Side-chain requirements for an antibody against formylmethanofuran dehydrogenase subunit G

A largely helical protein surface that mixes aliphatic side chains and a tryptophan with a few polar groups sets a binder two tasks: to cover the nonpolar atoms, and to leave no polar group buried without a partner. The surface considered here belongs to subunit G of tungsten-containing formylmethanofuran dehydrogenase 2 from Euryarchaeota, and the binder is an antibody Fv.

The target sequence is: MVKIVIHEERCHGCGNCVIACPVNACNSPNVWGGKGPEDGEDVVIKVVNGTVSVINEDLCEACMTCELACPVDAIEIKT

The starting design is: VH: QVQLQESGPGLVKPSQTLSLTCSFSGFSSSSRYNPDGWIRQPSGKGLEWLAYIFGNDRTYYNPSLKSRLTISKDTSKNQVSLKITSVTAADTAVYFCAREAYRALGYWGQGTLVTVSS VL: DIQMTQSTSSLSASVGDRVTITCRASQRISYFLAWYQQKPGKAVKLLIYYTKNLQSGVPSRFSGSGSGTDYTLTISSLQQEDFATYFCQQSLELPPTFGQGTKLEIK

Predicted complex (target, then binder):
Amino acid sequence: MVKIVIHEERCHGCGNCVIACPVNACNSPNVWGGKGPEDGEDVVIKVVNGTVSVINEDLCEACMTCELACPVDAIEIKT
Amino acid sequence: QVQLQESGPGLVKPSQTLSLTCSFSGFSSSSRYNPDGWIRQPSGKGLEWLAYIFGNDRTYYNPSLKSRLTISKDTSKNQVSLKITSVTAADTAVYFCAREAYRALGYWGQGTLVTVSS
Amino acid sequence: DIQMTQSTSSLSASVGDRVTITCRASQRISYFLAWYQQKPGKAVKLLIYYTKNLQSGVPSRFSGSGSGTDYTLTISSLQQEDFATYFCQQSLELPPTFGQGTKLEIK
């Protein structure tokens, strides 16, 4: 039902959306330190090779917090 | 809507353990990923965050008080509790419970005053 | 820990004035900044989250802005009920930390 769209041409890899995601924050201690999650953690999105990538779309609860946190409108949640 | 109510002892003697309970009521759309927590405010002073607890029981504590704090929850009673051991006069404050949303404290209780005095 | 500084502890203004309250973080906080209103005898109220987003039920005369380390709360036309203390708070990392507060007094 939820679709996460990444506009890679806009994304600069700042990680704001990764840090703001409540699922990421719950499942990754590093996110509460303002850092990216570790490999293998149950996170929705993560910065990979300089841009944000969708890791576990099924964990997304469509709260839209990532859209609010992105300064360049590079992430969009479609329901 | 979520409503929060703190319950506490009012007066606690130095060296004792302070116990607080927050009861949640009303319709809630809360995700297990938004933590509940405690914040305190000494009289005439600023706000100090104490602890968070998540739906998966992961906890985080203010490092300046970490060894004295325990946050817990009882999901069957829809309650979150805080204990502070070895209290002193410096622990006199109004204690608030709160629920986080959007990385901000979106819902707060009215606060309960706890005085540490002999 | 990220320290939050509100350089003005008290501010006097008249009903109808435009009021700006400032907050500075000790390091960049990437828009993870909230504003709260506290009135005596009442629960603390969230006004603004993520720098500029208005919490439901908050009047549109409140707005937020800023970037990096410098953030502001603006009340476009001060009302009698806006007499309160205002706190900023960073939410980038634990521990979340608050500014010391700015008390807004109405002349």
């Amino acid at each position: 039902m939820v679709k996460i769209v990444i506009h890679e041409e806009r994304c600069h890899g700042c990680g704001n959306c990764v840090i703001a995601c409540p699922v990421n924050a719950c499942n990754s201690p590093n996110v509460w330190g303002g850092k990216g999650p570790e490999d293998g953690e149950d996170v929705v999105i993560k910065v990979v090779n300089g841009t944000v990538s969708v890791i576990n779309e099924d964990l997304c609860e469509a709260c839209m917090t990532c859209e609010l946190a992105c300064p360049v409108d590079a992430i969009e949640i479609k329901t | 809507q979520v409503q929060l109510q703190e319950s506490g002892p009012g007066l606690v003697k130095p060296s004792q353990t302070l116990s607080l309970t927050c009861s949640f009521s009303g319709f809630s759309s809360s995700s297990r990923y938004n933590p509940d927590g405690w914040i305190r405010q000494p009289s005439g002073k600023g706000l100090e965050w104490l602890a968070y607890i998540f739906g998966n029981d992961r906890t985080y504590y203010n490092p300046s008080l970490k060894s004295r704090l325990t946050i817990s929850k009882d999901t069957s009673k829809n309650q979150v509790s805080l204990k502070i051991t070895s209290v002193t006069a410096a622990d006199t404050a109004v204690y608030f419970c709160a629920r986080e949303a959007y990385r901000a404290l979106g819902y707060w209780g009215q606060g309960t005053l706890v005085t540490v005095s002999s | 820990d990220i320290q939050m500084t509100q350089s003005t502890s008290s501010l006097s203004a008249s009903v109808g004035d435009r009021v700006t309250i400032t907050c500075r973080a000790s390091q960049r906080i990437s828009y993870f900044l909230a504003w709260y209103q506290q009135k005596p005898g009442k629960a603390v109220k969230l006004l603004i989250y993520y720098t500029k987003n208005l919490q439901s039920g908050v009047p549109s005369r409140f707005s937020g802005s800023g970037s990096g380390t410098d953030y502001t709360l603006t009340i476009s036309s001060l009302q009698q009920e806006d007499f309160a203390t205002y706190f900023c708070q960073q939410s980038l990392e634990l521990p979340p930390t608050f500014g010391q507060g700015t008390k807004l007094e109405i002349k």

Heavy- and light-chain residues carry the prefixes H: and L:, target residues carry none, and numbering is sequential along each chain. All structures and outcomes are computed, so experiments might show different effects on binding. Each trial makes one substitution in the reference, the best design so far, which is initially the starting design.

The first trial, H:R58N, replaces a CDR-H2 arginine that hydrogen-bonds to the backbone of C26 and lies against P29. The substitution is predicted to be tolerated, and the reference stays. Asparagine keeps the backbone bond but not the P29 contact, and H:Y102 loses T65. The length and charge of arginine appear dispensable here.

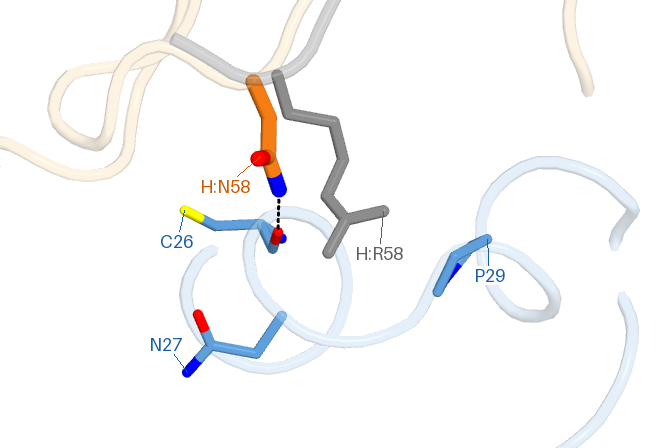
H:R58N beside target C26, N27 and P29, with the old side chain in gray, the new one in orange and target residues in blue. Only one of the repeated predictions is pictured each time, with dashes for its possible hydrogen bonds; a bond that most other predictions lack is treated as absent in the text.

In the same loop, H:N56H exchanges an asparagine that rests on C26. This variant scores below the reference. Histidine finds no lasting partner, H:P35 loses W32 and H:R58 loses P29, although H:R103 gains A20. The ring may fit poorly where the smaller amide sits.

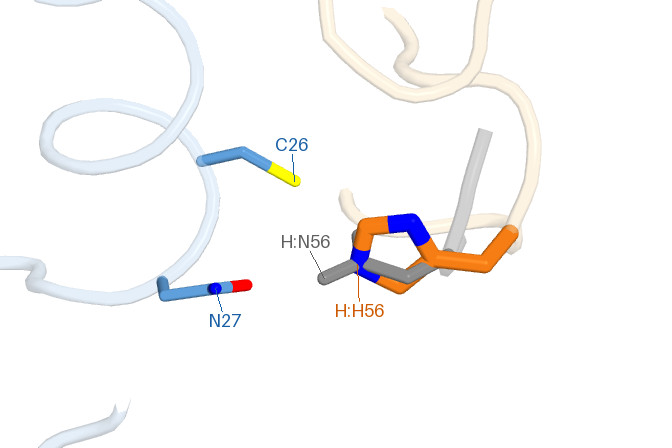
H:N56H with target C26 and N27.

H:R103K alters the CDR-H3 arginine that hydrogen-bonds to the I19 backbone and leans on W32. The predicted effect is neutral, and the change is not kept. Lysine contacts A20 instead, while H:P35 parts from W32. Another long, flexible cation seems able to serve, even with different partners.

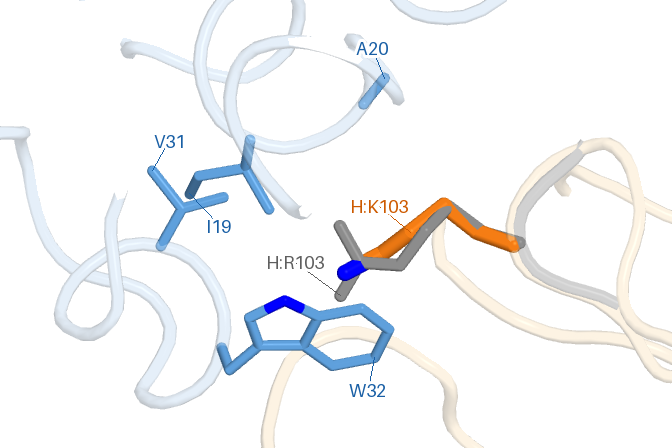
H:R103K with target I19, A20, V31 and W32.

In CDR-L1, L:F32T removes a ring that covers N16, I19 and A20. The variant scores about level with the reference, which is retained. Threonine makes no persistent contact with the target, and the contacts do not explain why the loss costs so little.

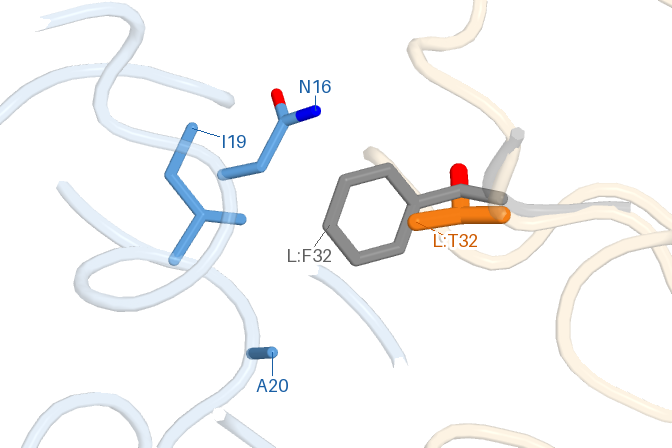
L:F32T with target N16, I19 and A20.

Next door, L:Y31I replaces a tyrosine that only grazes N16 and P71. The modelled interface improves, and this variant becomes the reference. Isoleucine settles against N16 and A69, L:S30 gains a hydrogen bond to N16, and H:R103 adds packing against I19 and a hydrogen bond to the V31 backbone. A compact, branched side chain probably fits this spot better than the long ring and helps seat other residues.

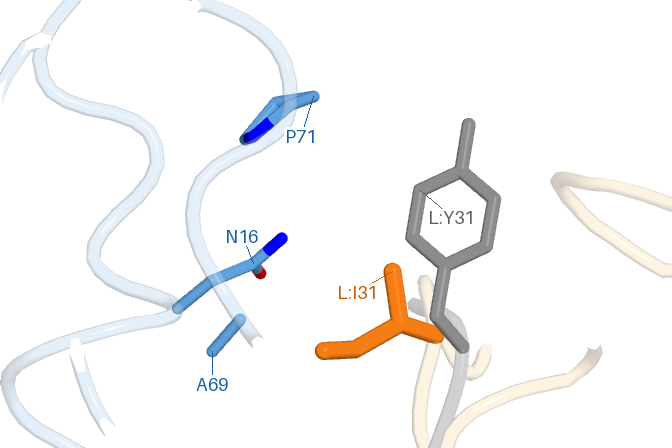
L:Y31I with target N16, A69 and P71.

L:I31L swaps that isoleucine, in contact with N16 and A69, for its isomer. The result is expected to be a weaker binder, so isoleucine stays. Leucine holds neither contact, and the bonds from L:S30 to N16 and from H:R103 to V31 disappear, although H:R103 gains A20 and L:Y49 gains L68. Since the isomers are alike in size and hydrophobicity, shape is the likely cause: isoleucine branches at the beta carbon, leucine one atom farther out.

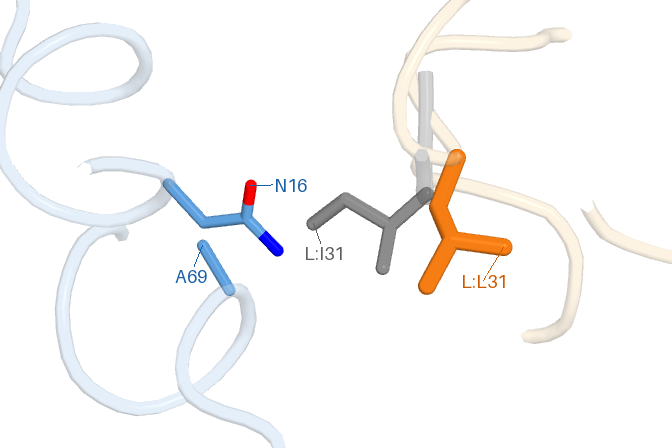
L:I31L with target N16 and A69.

H:R58K returns to the CDR-H2 arginine, which in the present reference lies against P29. The variant scores much the same and is not adopted. Lysine merely brushes C26 and N27. Together with the asparagine result, this suggests that the P29 contact contributes little.

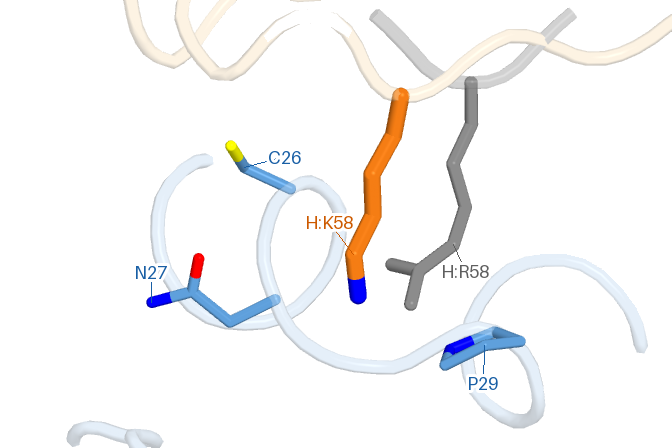
H:R58K with target C26, N27 and P29.

In CDR-L2, L:Y50R replaces a tyrosine that hydrogen-bonds to T65 and covers L68 and A69. The substitution is predicted to be severely damaging. Arginine only skims these residues, while H:R58 loses P29 and H:R103 loses its bond to V31. A flexible, charged chain is probably a poor substitute for a flat ring over this mostly nonpolar patch.

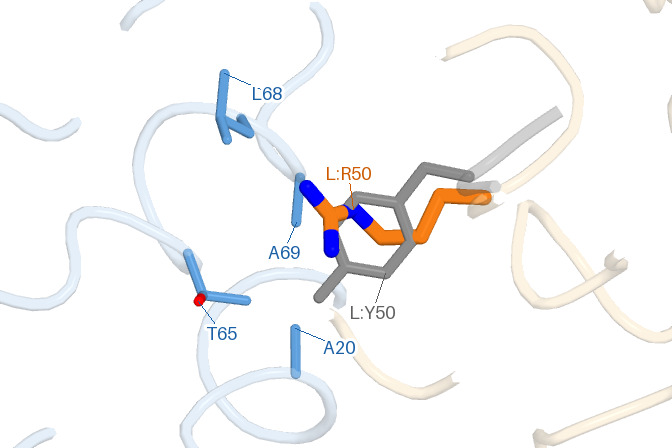
L:Y50R with target A20, T65, L68 and A69.

L:Y49E changes the adjacent framework tyrosine, which lightly touches L68. The modelled interface deteriorates, and the reference is unchanged. Glutamate has no stable target contact, and CDR-H3 changes partners: H:Y102 gains P22 and C63, while H:R103 gains A25 but loses its I19 packing and V31 bond. The tyrosine may help position that loop, or a charge may be unwelcome near L68.

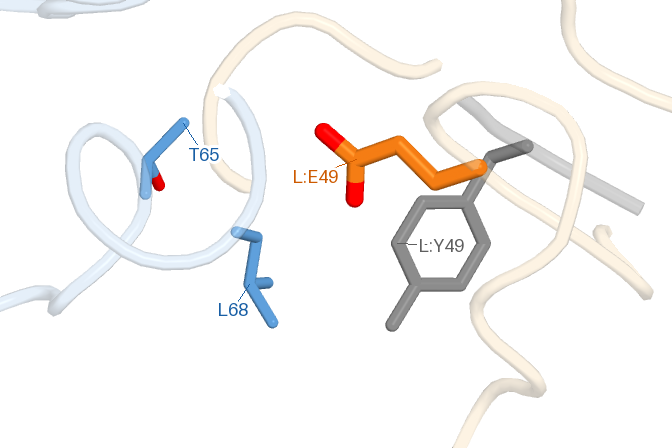
L:Y49E with target T65 and L68.

L:I31V shortens by one carbon the isoleucine that meets N16 and A69. The change is predicted to be tolerated, though isoleucine is carried forward. Valine retains only A69, while L:Y49 gains L68 and L:Y50 gains A20. Valine shares the beta branch that leucine and tyrosine lack, which supports the inference that branching near the backbone matters here.

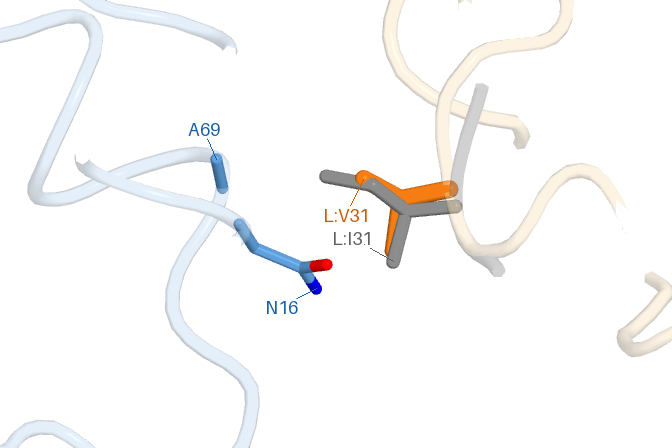
L:I31V with target N16 and A69.

In CDR-H1, H:N34F puts a ring in place of an asparagine in marginal contact with P22. The predicted effect is neutral, and the reference stands. Phenylalanine lies against P22 and C63, while H:R58 loses P29. Extra nonpolar contact at this position seems to bring no net benefit.

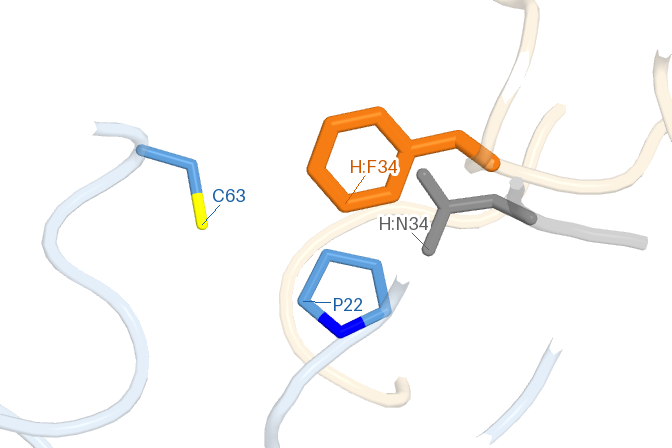
H:N34F with target P22 and C63.

L:S30L replaces the serine that hydrogen-bonds to N16. The variant scores on a par with the reference and is set aside. Leucine makes only glancing contact with N16 and I19, and H:R58 again loses P29. The serine bond thus appears dispensable, and is unlikely by itself to explain the gain from L:Y31I.

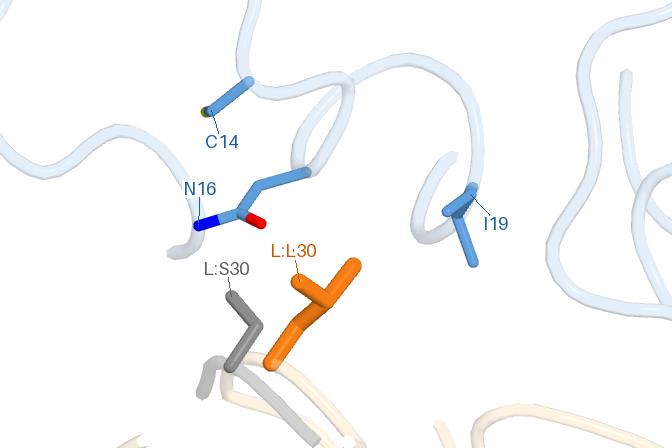
L:S30L with target C14, N16 and I19.

H:R103Y replaces the arginine that now hydrogen-bonds to the backbones of I19 and V31 and presses against I19 and W32. This variant scores far below the reference. Tyrosine keeps the I19 bond and contacts I19, A25 and W32, but lacks the V31 bond. Because lysine is tolerated in the starting design without either bond, the loss of positive charge or flexibility is a likelier cause than that bond alone.

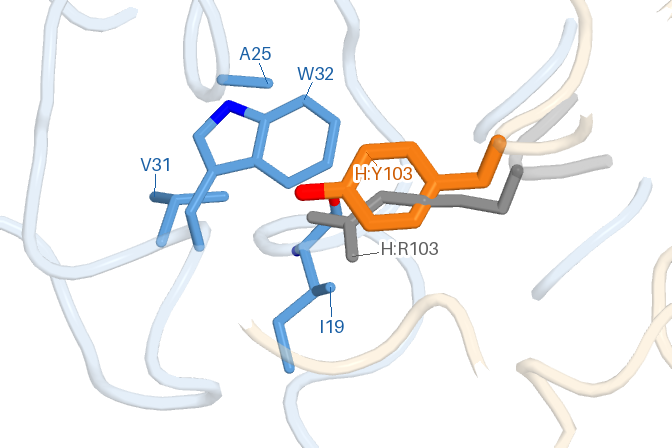
H:R103Y with target I19, A25, V31 and W32.

H:N34D turns the asparagine at the edge of P22 into an acid of similar shape. The modelled interface is about as good as before, and asparagine is kept. Aspartate likewise just reaches P22, H:R32 forms a salt bridge with E61, and H:R103 loses its packing against I19. With both a ring and an acid accepted, this position looks permissive.

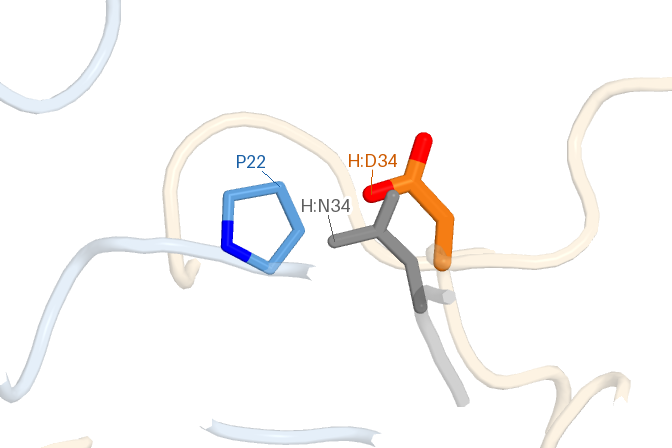
H:N34D with target P22.

In CDR-L3, L:P96L replaces a proline that has no consistent contact with the target. The substitution is predicted to be advantageous and enters the reference. Leucine touches W32 only lightly, and H:R103 loses its packing against I19, so the contacts do not readily explain the gain. Leucine may fill space near W32, or removing proline may relax the loop.

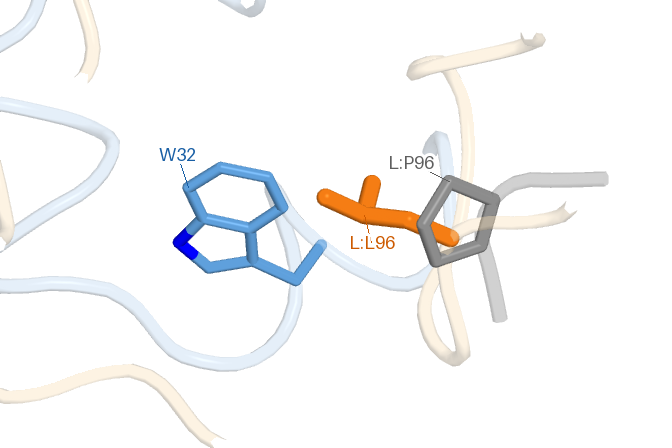
L:P96L with target W32.

H:Y60E places an acid in CDR-H2 where a tyrosine rests against W32. The predicted effect is positive, and the variant becomes the reference. Glutamate scarcely reaches P29, but H:N56 gains a hydrogen bond to the C26 backbone, and H:R58 trades a backbone bond with N27 for one with A25. The benefit may be indirect, with the loop settling more favorably against the target helix.

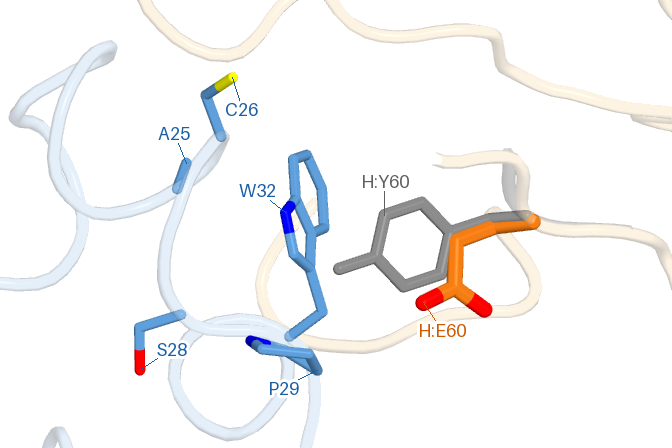
H:Y60E with target A25, C26, S28, P29 and W32.

The best design overall combines L:Y31I, L:P96L and H:Y60E. Its interface is modelled with confidence, and it is expected to be a much stronger binder than the starting design.

Its sequence is: VH: QVQLQESGPGLVKPSQTLSLTCSFSGFSSSSRYNPDGWIRQPSGKGLEWLAYIFGNDRTEYNPSLKSRLTISKDTSKNQVSLKITSVTAADTAVYFCAREAYRALGYWGQGTLVTVSS VL: DIQMTQSTSSLSASVGDRVTITCRASQRISIFLAWYQQKPGKAVKLLIYYTKNLQSGVPSRFSGSGSGTDYTLTISSLQQEDFATYFCQQSLELPLTFGQGTKLEIK

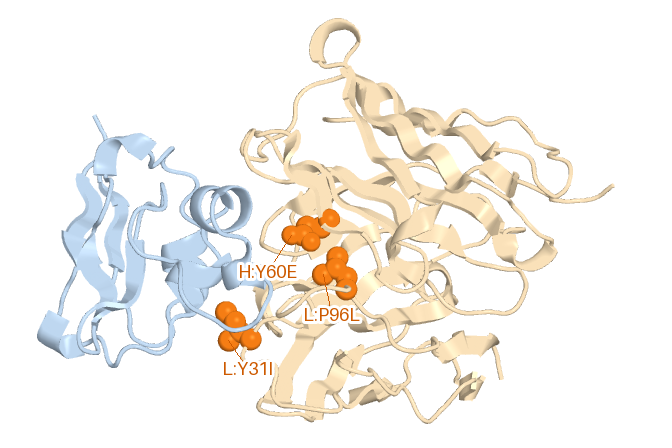
The final complex, with the target in pale blue, the binder in pale orange and the side chains that differ from the start as orange spheres.

Taken together, the predictions favor tyrosine at L:50 over the A20, L68 and A69 patch, supported by L:Y49, and a beta-branched isoleucine or valine at L:31 beside A69. They favor a long, flexible cation at H:103, where arginine reaches the backbones of I19 and V31, and a small amide at H:56 against C26. Leucine is preferred to proline at L:96, and glutamate to tyrosine at H:60, perhaps for indirect reasons. In the final model, H:Y52, H:F54 and L:L94 also surround W32, H:Y33 covers P22, V23 and C26, H:Y102 meets T65 and L68, and H:S31 and H:R32 engage E61, although no trial tests these positions.

The predictions leave latitude at H:34, H:58, L:30 and L:32, where contacts come and go with little consequence. They disfavor arginine at L:50 and tyrosine at H:103 most strongly, followed by glutamate at L:49, histidine at H:56, and leucine or tyrosine at L:31.